The binder covered a surface of a Bdelloidea calmodulin-lysine N-methyltransferase that is formed mostly of loops, with aromatic side chains set among polar and charged ones. Every structure and binding effect described here came from computation, and none was measured.

Target sequence: MAKLKICYLNVFESHMFPLTTLLNEHDEPLEIYQTKIGSVGSWCWESAICLAEYCYDHMFDRFKNKRIVEIGSGTGIVGLQLCALGGNVTLTDREEYLELIDFNIKKNQNMLTGTAQGKTLFWGDEINENEDYFQNLDFVIVANCVYHSIELDELIKTICNLCPENSQTSLLCCYELRNDGIRRLVDEFHEKLREKKFSVHPIEQKDLRSKYQNDYNAIVTCQRS

Starting minibinder, 90 residues: LSDLFDNQFKNKLPEDTDAEEFVEGLKQEGYEVVKLIEEGDAKTYVLAKPVPGKEEPLVLVVRVVPKEEDGKRFAEVQLGFIDEEDIEKV

The predicted pose of the binder on its target:
């Protein structure tokens, strides 16, 4: 495979602005930067913020010293929240998002009580056995990655490579179910997960912060038997 | 269509956010502008991206609206995915 040339987003501060609603384990603020140059992946999506805050509210002690990979990290907001709760997080995306991920790691370094690193991960590619940060995971995070594309099968393959059968690995997903097309796509995604022996357990709306208790923010947890 | 706009994701971006520059980022992701509506200071772009193996494209509506709250000016960006058949309704 030819090496991918990097197409960087412009990360100079004149194009960056922070979101500051998140707190680390010491109640100190995170600042997750977004860009003013449009990209589906460069925003802190509402469902990703919802998942990050859910993890703080209900899973505060679950990530300390845990091994975590986030698929399709974008800004890194969910993975960095988990790192701020003591997790050892590998944030992954296409190569063009690594600069944004690394920027947000650096900007929050003093607030991260765990470890964080950015790595490329193209959906559907084989996982190299020498890449130890993809092995023996406690959590895999998929935040707002399910929209219509031929890459749905590639996403499933990547999830299966990171979550071996009969492992203790927990898969956490969030979605913005804003129309019937996305709802059907997410139903298909869940069916494909079940075909790969994942159980799918929705988080109840009442357990989300009140501002996310709406028709479209959804979180599921999954385990693979 | 008003239900679509009510359910669109919204974000408060800095006042100096340039709508054309924002949209150029989406074009680099494979979107093509298929409709532009300007109403006063608000700009609405409808963008389409081919999906390999599918007849229908992925359709994205982006609306950039200057706003002011509590004396602070900002650009509200509203973003939502719609069905191709709904393009004419924007």
């Amino acid at each position: 495979m030819a090496k991918l040339k990097i197409c960087y987003l412009n990360v100079f501060e004149s194009h960056m602005f922070p979101l500051t609603t998140l707190l680390n384990e010491h109640d100190e603020p995170l600042e997750i930067y977004q860009t003013k140059i449009g990209s589906v992946g460069s925003w802190c999506w509402e469902s990703a913020i919802c998942l990050a805050e859910y993890c703080y509210d209900h899973m505060f002690d679950r990530f300390k010293n845990k091994r975590i990979v986030e698929i399709g990290s974008g800004t890194g907001i969910v993975g960095l929240q988990l790192c701020a709760l003591g997790g050892n997080v590998t944030l992954t995306d296409r190569e063009e998002y690594l600069e944004l991920i690394d920027f947000n790691i650096k900007k929050n370094q003093n607030m991260l009580t765990g470890t964080a690193q950015g790595k490329t991960l193209f959906w559907g590619d084989e996982i190299n056995e020498n890449e130890d940060y993809f092995q023996n995971l406690d959590f895999v995070i998929v935040a707002n990655c399910v929209y219509h594309s031929i890459e749905l099968d590639e996403l499933i393959k990547t999830i299966c490579n990171l979550c071996p059968e009969n492992s203790q690995t927990s898969l956490l997903c969030c979605y913005e179910l804003r129309n019937d097309g996305i709802r059907r796509l997410v139903d298909e995604f869940h069916e494909k997960l079940r075909e790969k022996k994942f159980s799918v357990h929705p988080i109840e709306q009442k357990d989300l912060r009140s501002k996310y208790q709406n028709d479209y923010n959804a979180i599921v947890t999954c385990q693979r038997s | 269509l008003s239900d679509l706009f009510d359910n669109q994701f919204k974000n408060k971006l800095p006042e100096d956010t340039d709508a054309e520059e924002f949209v150029e980022g989406l074009k680099q992701e494979g979107y093509e502008v298929v409709k532009l509506i300007e109403e006063g200071d608000a700009k609405t772009y409808v963008l389409a991206k081919p999906v390999p193996g599918k007849e229908e494209p992925l359709v994205l509506v982006v609306r950039v609206v200057p706003k002011e709250e509590d004396g602070k000016r900002f650009a509200e960006v509203q973003l939502g995915f719609i069905d191709e058949e709904d393009i004419e309704k924007v």

In the starting model, the binder segment from N7 to D16 ran across target R178, W45, W43, F17 and K36, while the binder's first helix lay along the target loop from I37 to V40. Each mutant carried changes to the binder and was compared with the current lead, initially this starting design.

## Mutant 1: N7→W and E29→W

Loop residue N7 had hydrogen-bonded through its backbone to target R178, and helix residue E29 to target S39, Y97 and the V40 backbone. The mutant was predicted to associate far less readily than the current lead and was dropped. It could not be placed reliably on the target, so neither change could be singled out.

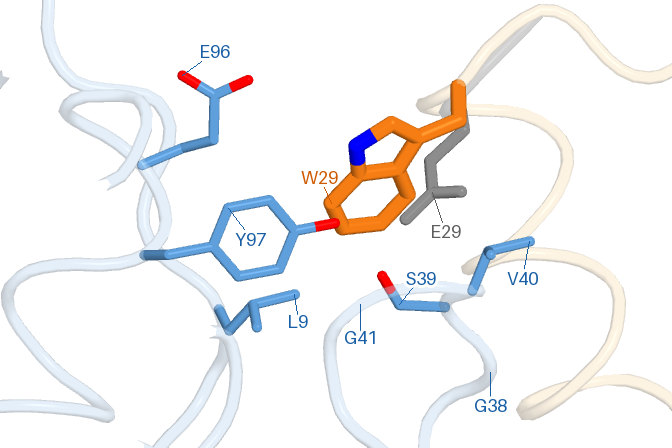
E29→W laid onto the earlier pose near target S39, V40 and Y97, with the old side chain gray, the new one orange and target residues blue. In every panel, a dashed line is a polar contact in that particular model; the text counts only contacts that most of the models share.

## Mutant 2: D16→Y

D16, in a binder loop, had formed a salt bridge with target K36. The mutant's predicted affinity sank below that of the current lead. Tyrosine found no lasting contact, suggesting that a neutral ring could not replace the charge pairing.

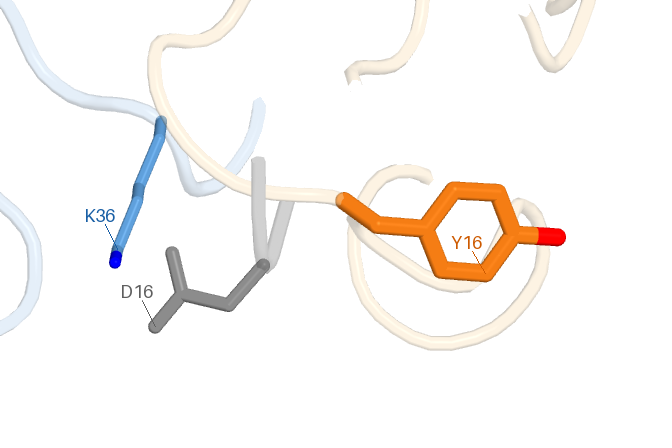
D16→Y beside target K36.

## Mutant 3: Q8→P

Loop residue Q8 had only grazed target R178. In the mutant, predicted recognition of the target was far better, and it became the current lead. The P8 backbone hydrogen-bonded to R178, and binder N7 gained a hydrogen bond to the same arginine. Proline restricts backbone rotation and probably held the loop in a shape suited to both bonds.

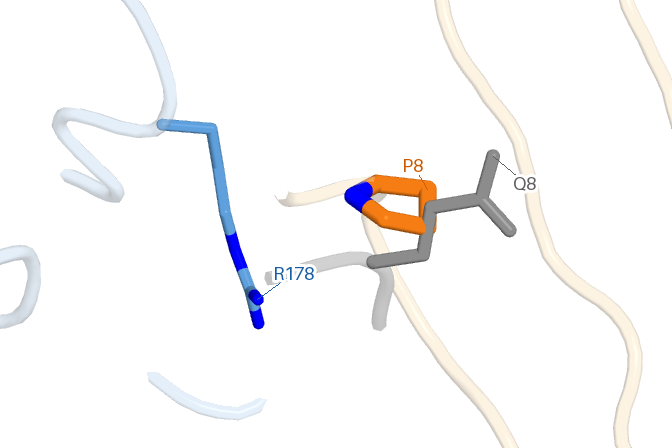
Q8→P beside target R178.

## Mutant 4: F9→S and K12→I

Loop residue F9 had rested against target W43, W45, E176, R178 and I182, while K12, in the first strand, had brushed target F17. When both changes were introduced, predicted binding declined. S9 hydrogen-bonded to W43 and still touched W45, I12 remained marginal, and binder P8 lost its bond to R178. Removal of the ring was a plausible cause, though this pair did not isolate it.

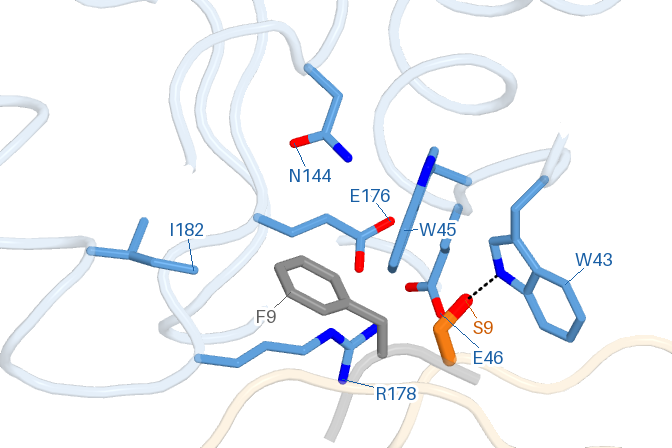
F9→S among target W43, W45, E176, R178 and I182.

## Mutant 5: N7→W

N7 had hydrogen-bonded to target R178 and lain against R178 and Y216. The mutant was predicted to associate far less readily than the current lead. W7 held no stable contact, and binder F9 lost touch with R178. Binder K54 reached target I150, but binder K49 approached the like-charged target R94. The bulky indole apparently could not take over asparagine's polar role.

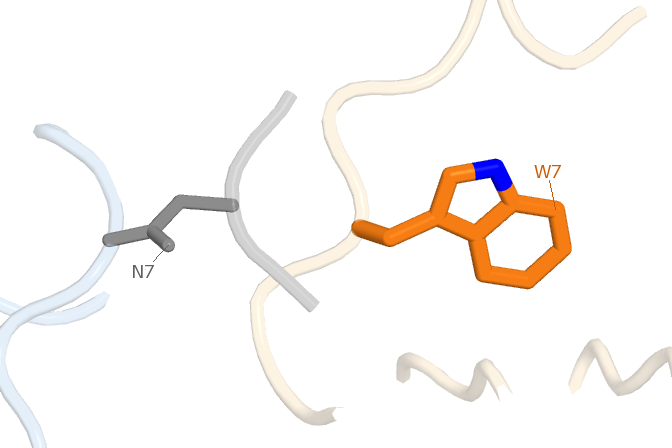
N7→W with the old binder laid onto the new pose and no target residue near enough to draw.

## Mutant 6: N11→R and L60→I

N11, in the first strand, had hydrogen-bonded to target Q34 and touched W43, while L60, in the fourth strand, had skimmed target V40. Predicted affinity rose above that of the current lead, and both changes were carried forward. R11 lay against target F17 and W43 and bonded to the T35 backbone, whereas I60 stayed peripheral. Binder D3 gained contacts with target N179 and the D180 backbone, despite sharing the charge of D180. Arginine's reach across the aromatic rings may have helped, but the two changes were not separated.

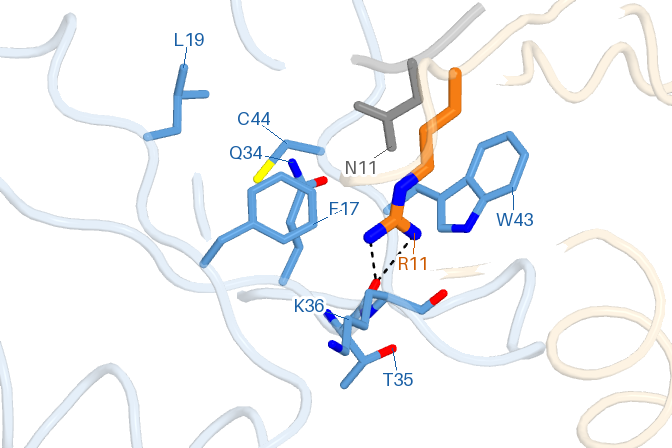
N11→R near target F17, Q34, T35 and W43.

## Mutant 7: F9→S

F9 had nestled among target W45, E176, R178 and I182. With this change alone, predicted recognition was poorer. The binder shifted, and S9 bonded to target W43 and touched both tryptophans but missed the ring's other partners. The contacts of binder D3 also disappeared. Serine was probably too small to fill the site.

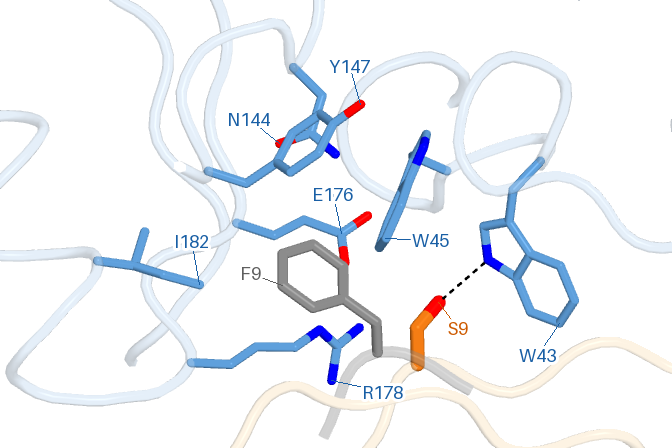
F9→S among target W43, W45, Y147, E176, R178 and I182.

## Mutant 8: E21→R

E21, in the first helix, had leaned on target I37. When the change was introduced into the current lead, modelled binding declined. R21 scarcely reached I37, so reduced packing may have been responsible, although the reversed charge could also have contributed.

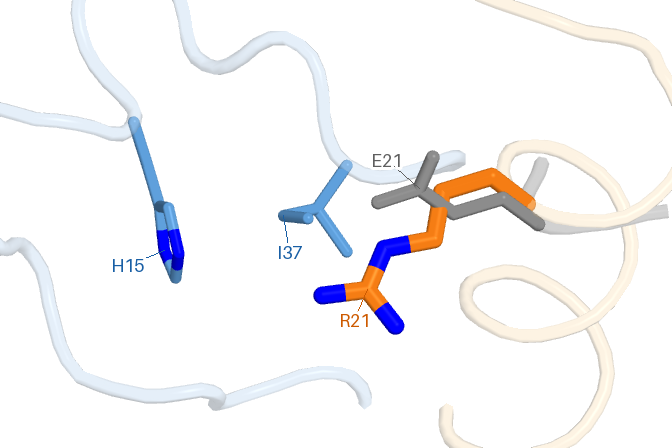
E21→R near target H15 and I37.

## Mutant 9: P8→R and E29→T

The P8 backbone had bonded to target R178, and E29 had touched and hydrogen-bonded to target S39. The mutant was predicted to associate far less readily than the current lead. R8 only grazed R178, T29 only grazed target E96, and binder D3 disengaged. A looser loop and a side chain too short to reach S39 were both plausible causes.

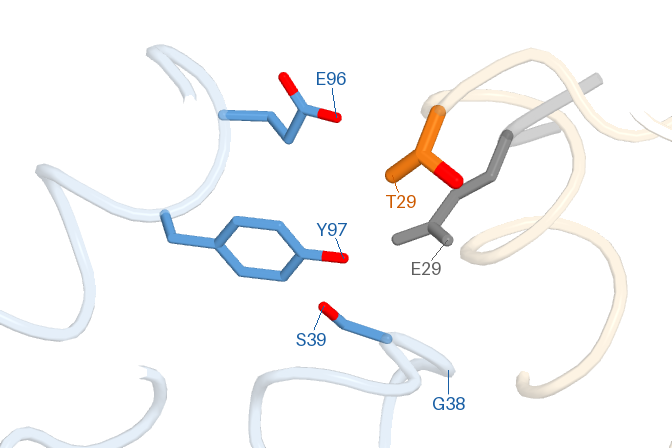
E29→T near target G38, S39, E96 and Y97.

## Mutant 10: L36→E

L36, in the second strand, had made no persistent contact with the target. The mutant's computed affinity fell below that of the current lead. E36 made none either, but binder R11 traded target T35 for Q34, and binder D3 lost its hold on target N179 and D180. Direct contacts did not explain the result; the added charge may have disturbed the binder's own fold.

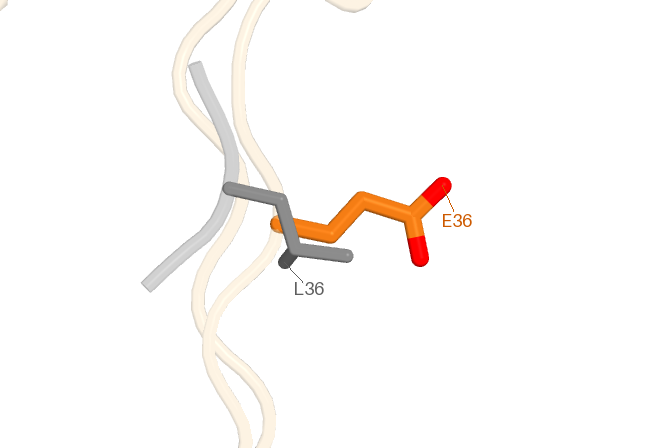
L36→E, with no target residue near enough to draw.

## Mutant 11: N7→G

N7 had hydrogen-bonded to target R178 and rested on Y216. In the mutant, predicted recognition was far poorer. G7 hardly touched R178, and new contacts elsewhere, including binder F9 with target Y147, did not compensate. With both glycine and tryptophan disfavored, the position appeared to need a compact side chain able to bond to R178.

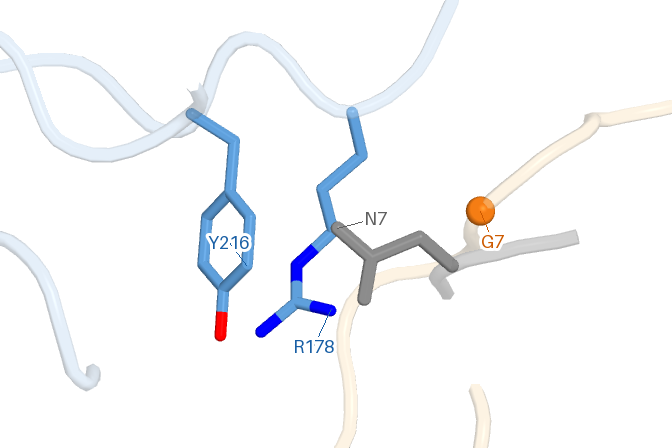
N7→G near target R178 and Y216.

## Mutant 12: R11→I

R11 had contacted target F17 and W43 and bonded to the T35 backbone. When isoleucine was introduced, predicted binding held about steady, and the current lead kept R11. I11 lay against target W43 and W45, and binder L13 also reached W43, although some packing was lost elsewhere. Nonpolar contact with the aromatic patch seemed able to stand in for arginine's charge and hydrogen bond.

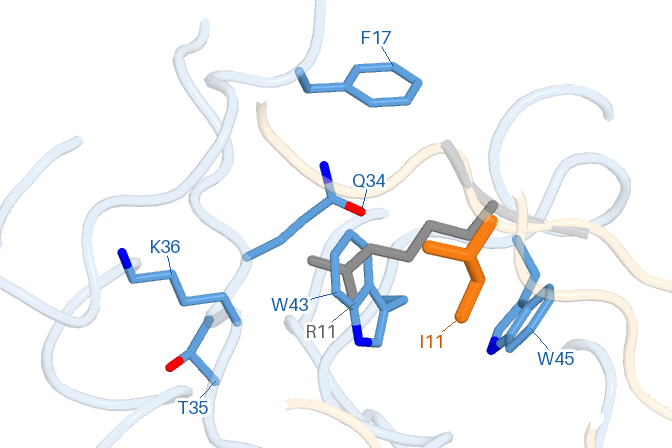
R11→I near target F17, T35, W43 and W45.

## Mutant 13: P8→Q

This change restored the starting residue where P8 had made a backbone bond to target R178. The mutant was predicted to associate far less readily than the current lead. Q8 made only glancing contact with R178, and the binder D3 contacts were lost. The reversal supported the inference that proline set the loop's shape.

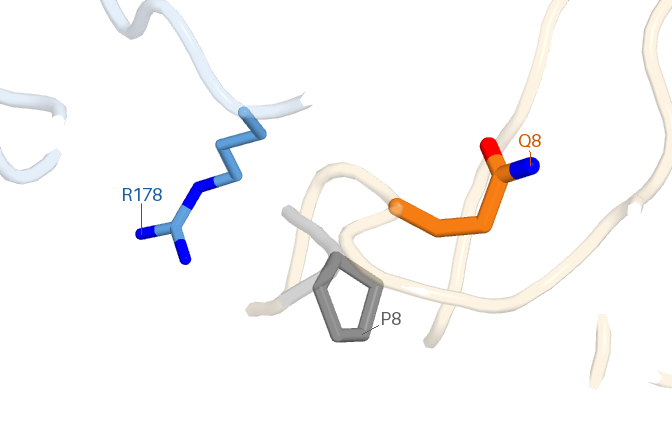
P8→Q beside target R178.

## Mutant 14: R11→Q

R11 had spanned target F17 and W43 while bonding to the T35 backbone. The mutant's predicted affinity sank below that of the current lead. Q11 kept W43 and bonded to target Q34 and the C44 backbone, but it lost F17, and binder D3 disengaged. Like asparagine, glutamine lacked the additional aromatic partner that arginine and isoleucine each found, suggesting that packing mattered more here than hydrogen bonding.

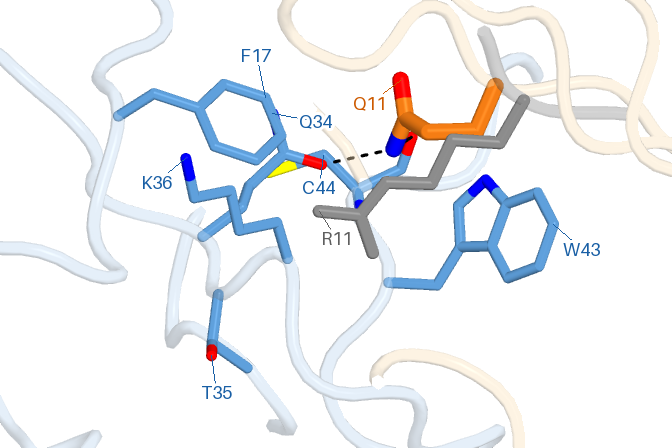
R11→Q near target F17, Q34, T35, W43 and C44.

## Mutant 15: F9→A

The F9 ring had sat against target W45, E176, R178 and I182. In the alanine mutant, modelled recognition was poorer. A9 touched target W43, W45 and R178 but no longer reached E176 or I182. As with serine, lost bulk was the likely cause, since a small nonpolar residue also fell short.

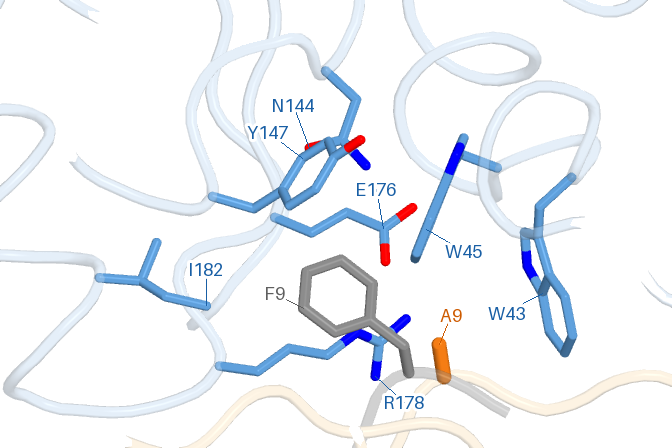
F9→A among target W43, W45, E176, R178 and I182.

## Mutant 16: N7→W and P14→Q

N7 had engaged target R178 and Y216, and loop residue P14 had lain against target F17 and K36. When both changes were introduced, predicted binding declined sharply. W7 merely brushed target N179, and Q14 retained K36 but not F17. N7→W alone had been very costly in an earlier lead and might account for the result, leaving the effect of P14→Q unresolved.

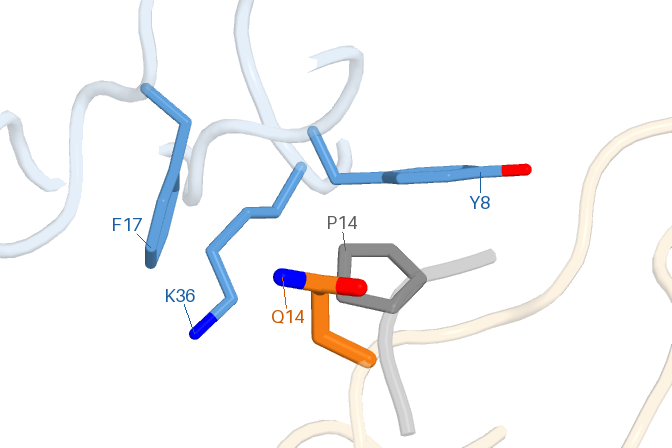
P14→Q near target Y8, F17 and K36.

## Mutant 17: P57→F

P57, in a binder loop, had made slight contact with target I150. The mutant was predicted to associate far less readily than the current lead. F57 found no stable partner, the binder shifted on the target, and its D3 contacts vanished. Losing so slight a contact hardly explained the result, and proline may instead have maintained the loop's geometry.

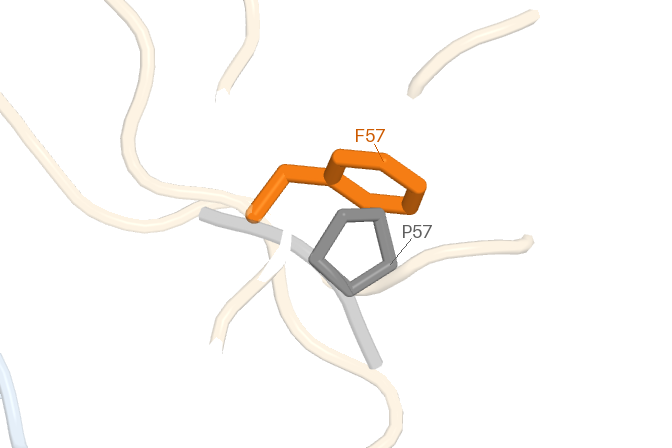
P57→F with the old binder laid onto the new pose and no target residue near enough to draw.

## Final design and target preferences

The best design was mutant 6, which carried Q8→P, N11→R and L60→I. It was predicted to bind far better than the starting design, and its interface was modelled with confidence.

Final sequence: LSDLFDNPFKRKLPEDTDAEEFVEGLKQEGYEVVKLIEEGDAKTYVLAKPVPGKEEPLVIVVRVVPKEEDGKRFAEVQLGFIDEEDIEKV

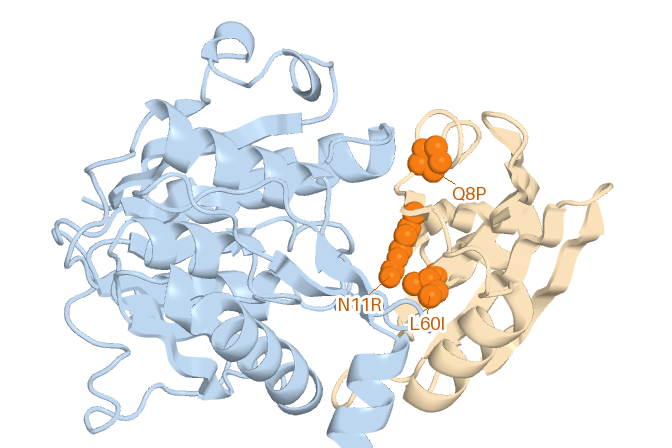
The whole final complex, with the target pale blue, the binder pale orange and side chains that differ from the start as orange spheres.

The predictions favored a firmly shaped binder loop against target R178, with a compact hydrogen-bonding asparagine at position 7, proline at 8, and a large ring at 9 reaching target W45, E176 and I182. At binder position 11, they preferred arginine or isoleucine, which packed against target W43 and a neighboring aromatic residue. They also favored an acidic binder D16 opposite target K36, and glutamate over arginine at binder position 21 beside target I37. Binder E29 bonded to target S39, and binder V51, K54, L58, F81 and I82 covered the target stretch from Y147 to E154, but their individual contributions were not isolated.

The predictions argued against tryptophan or glycine at binder position 7, small residues at 9 and glutamine at 11. They also disfavored replacing P8, exchanging P57 for phenylalanine or placing an acid at position 36, so binder residues that may support its shape appeared worth keeping even where they made little or no contact with the target.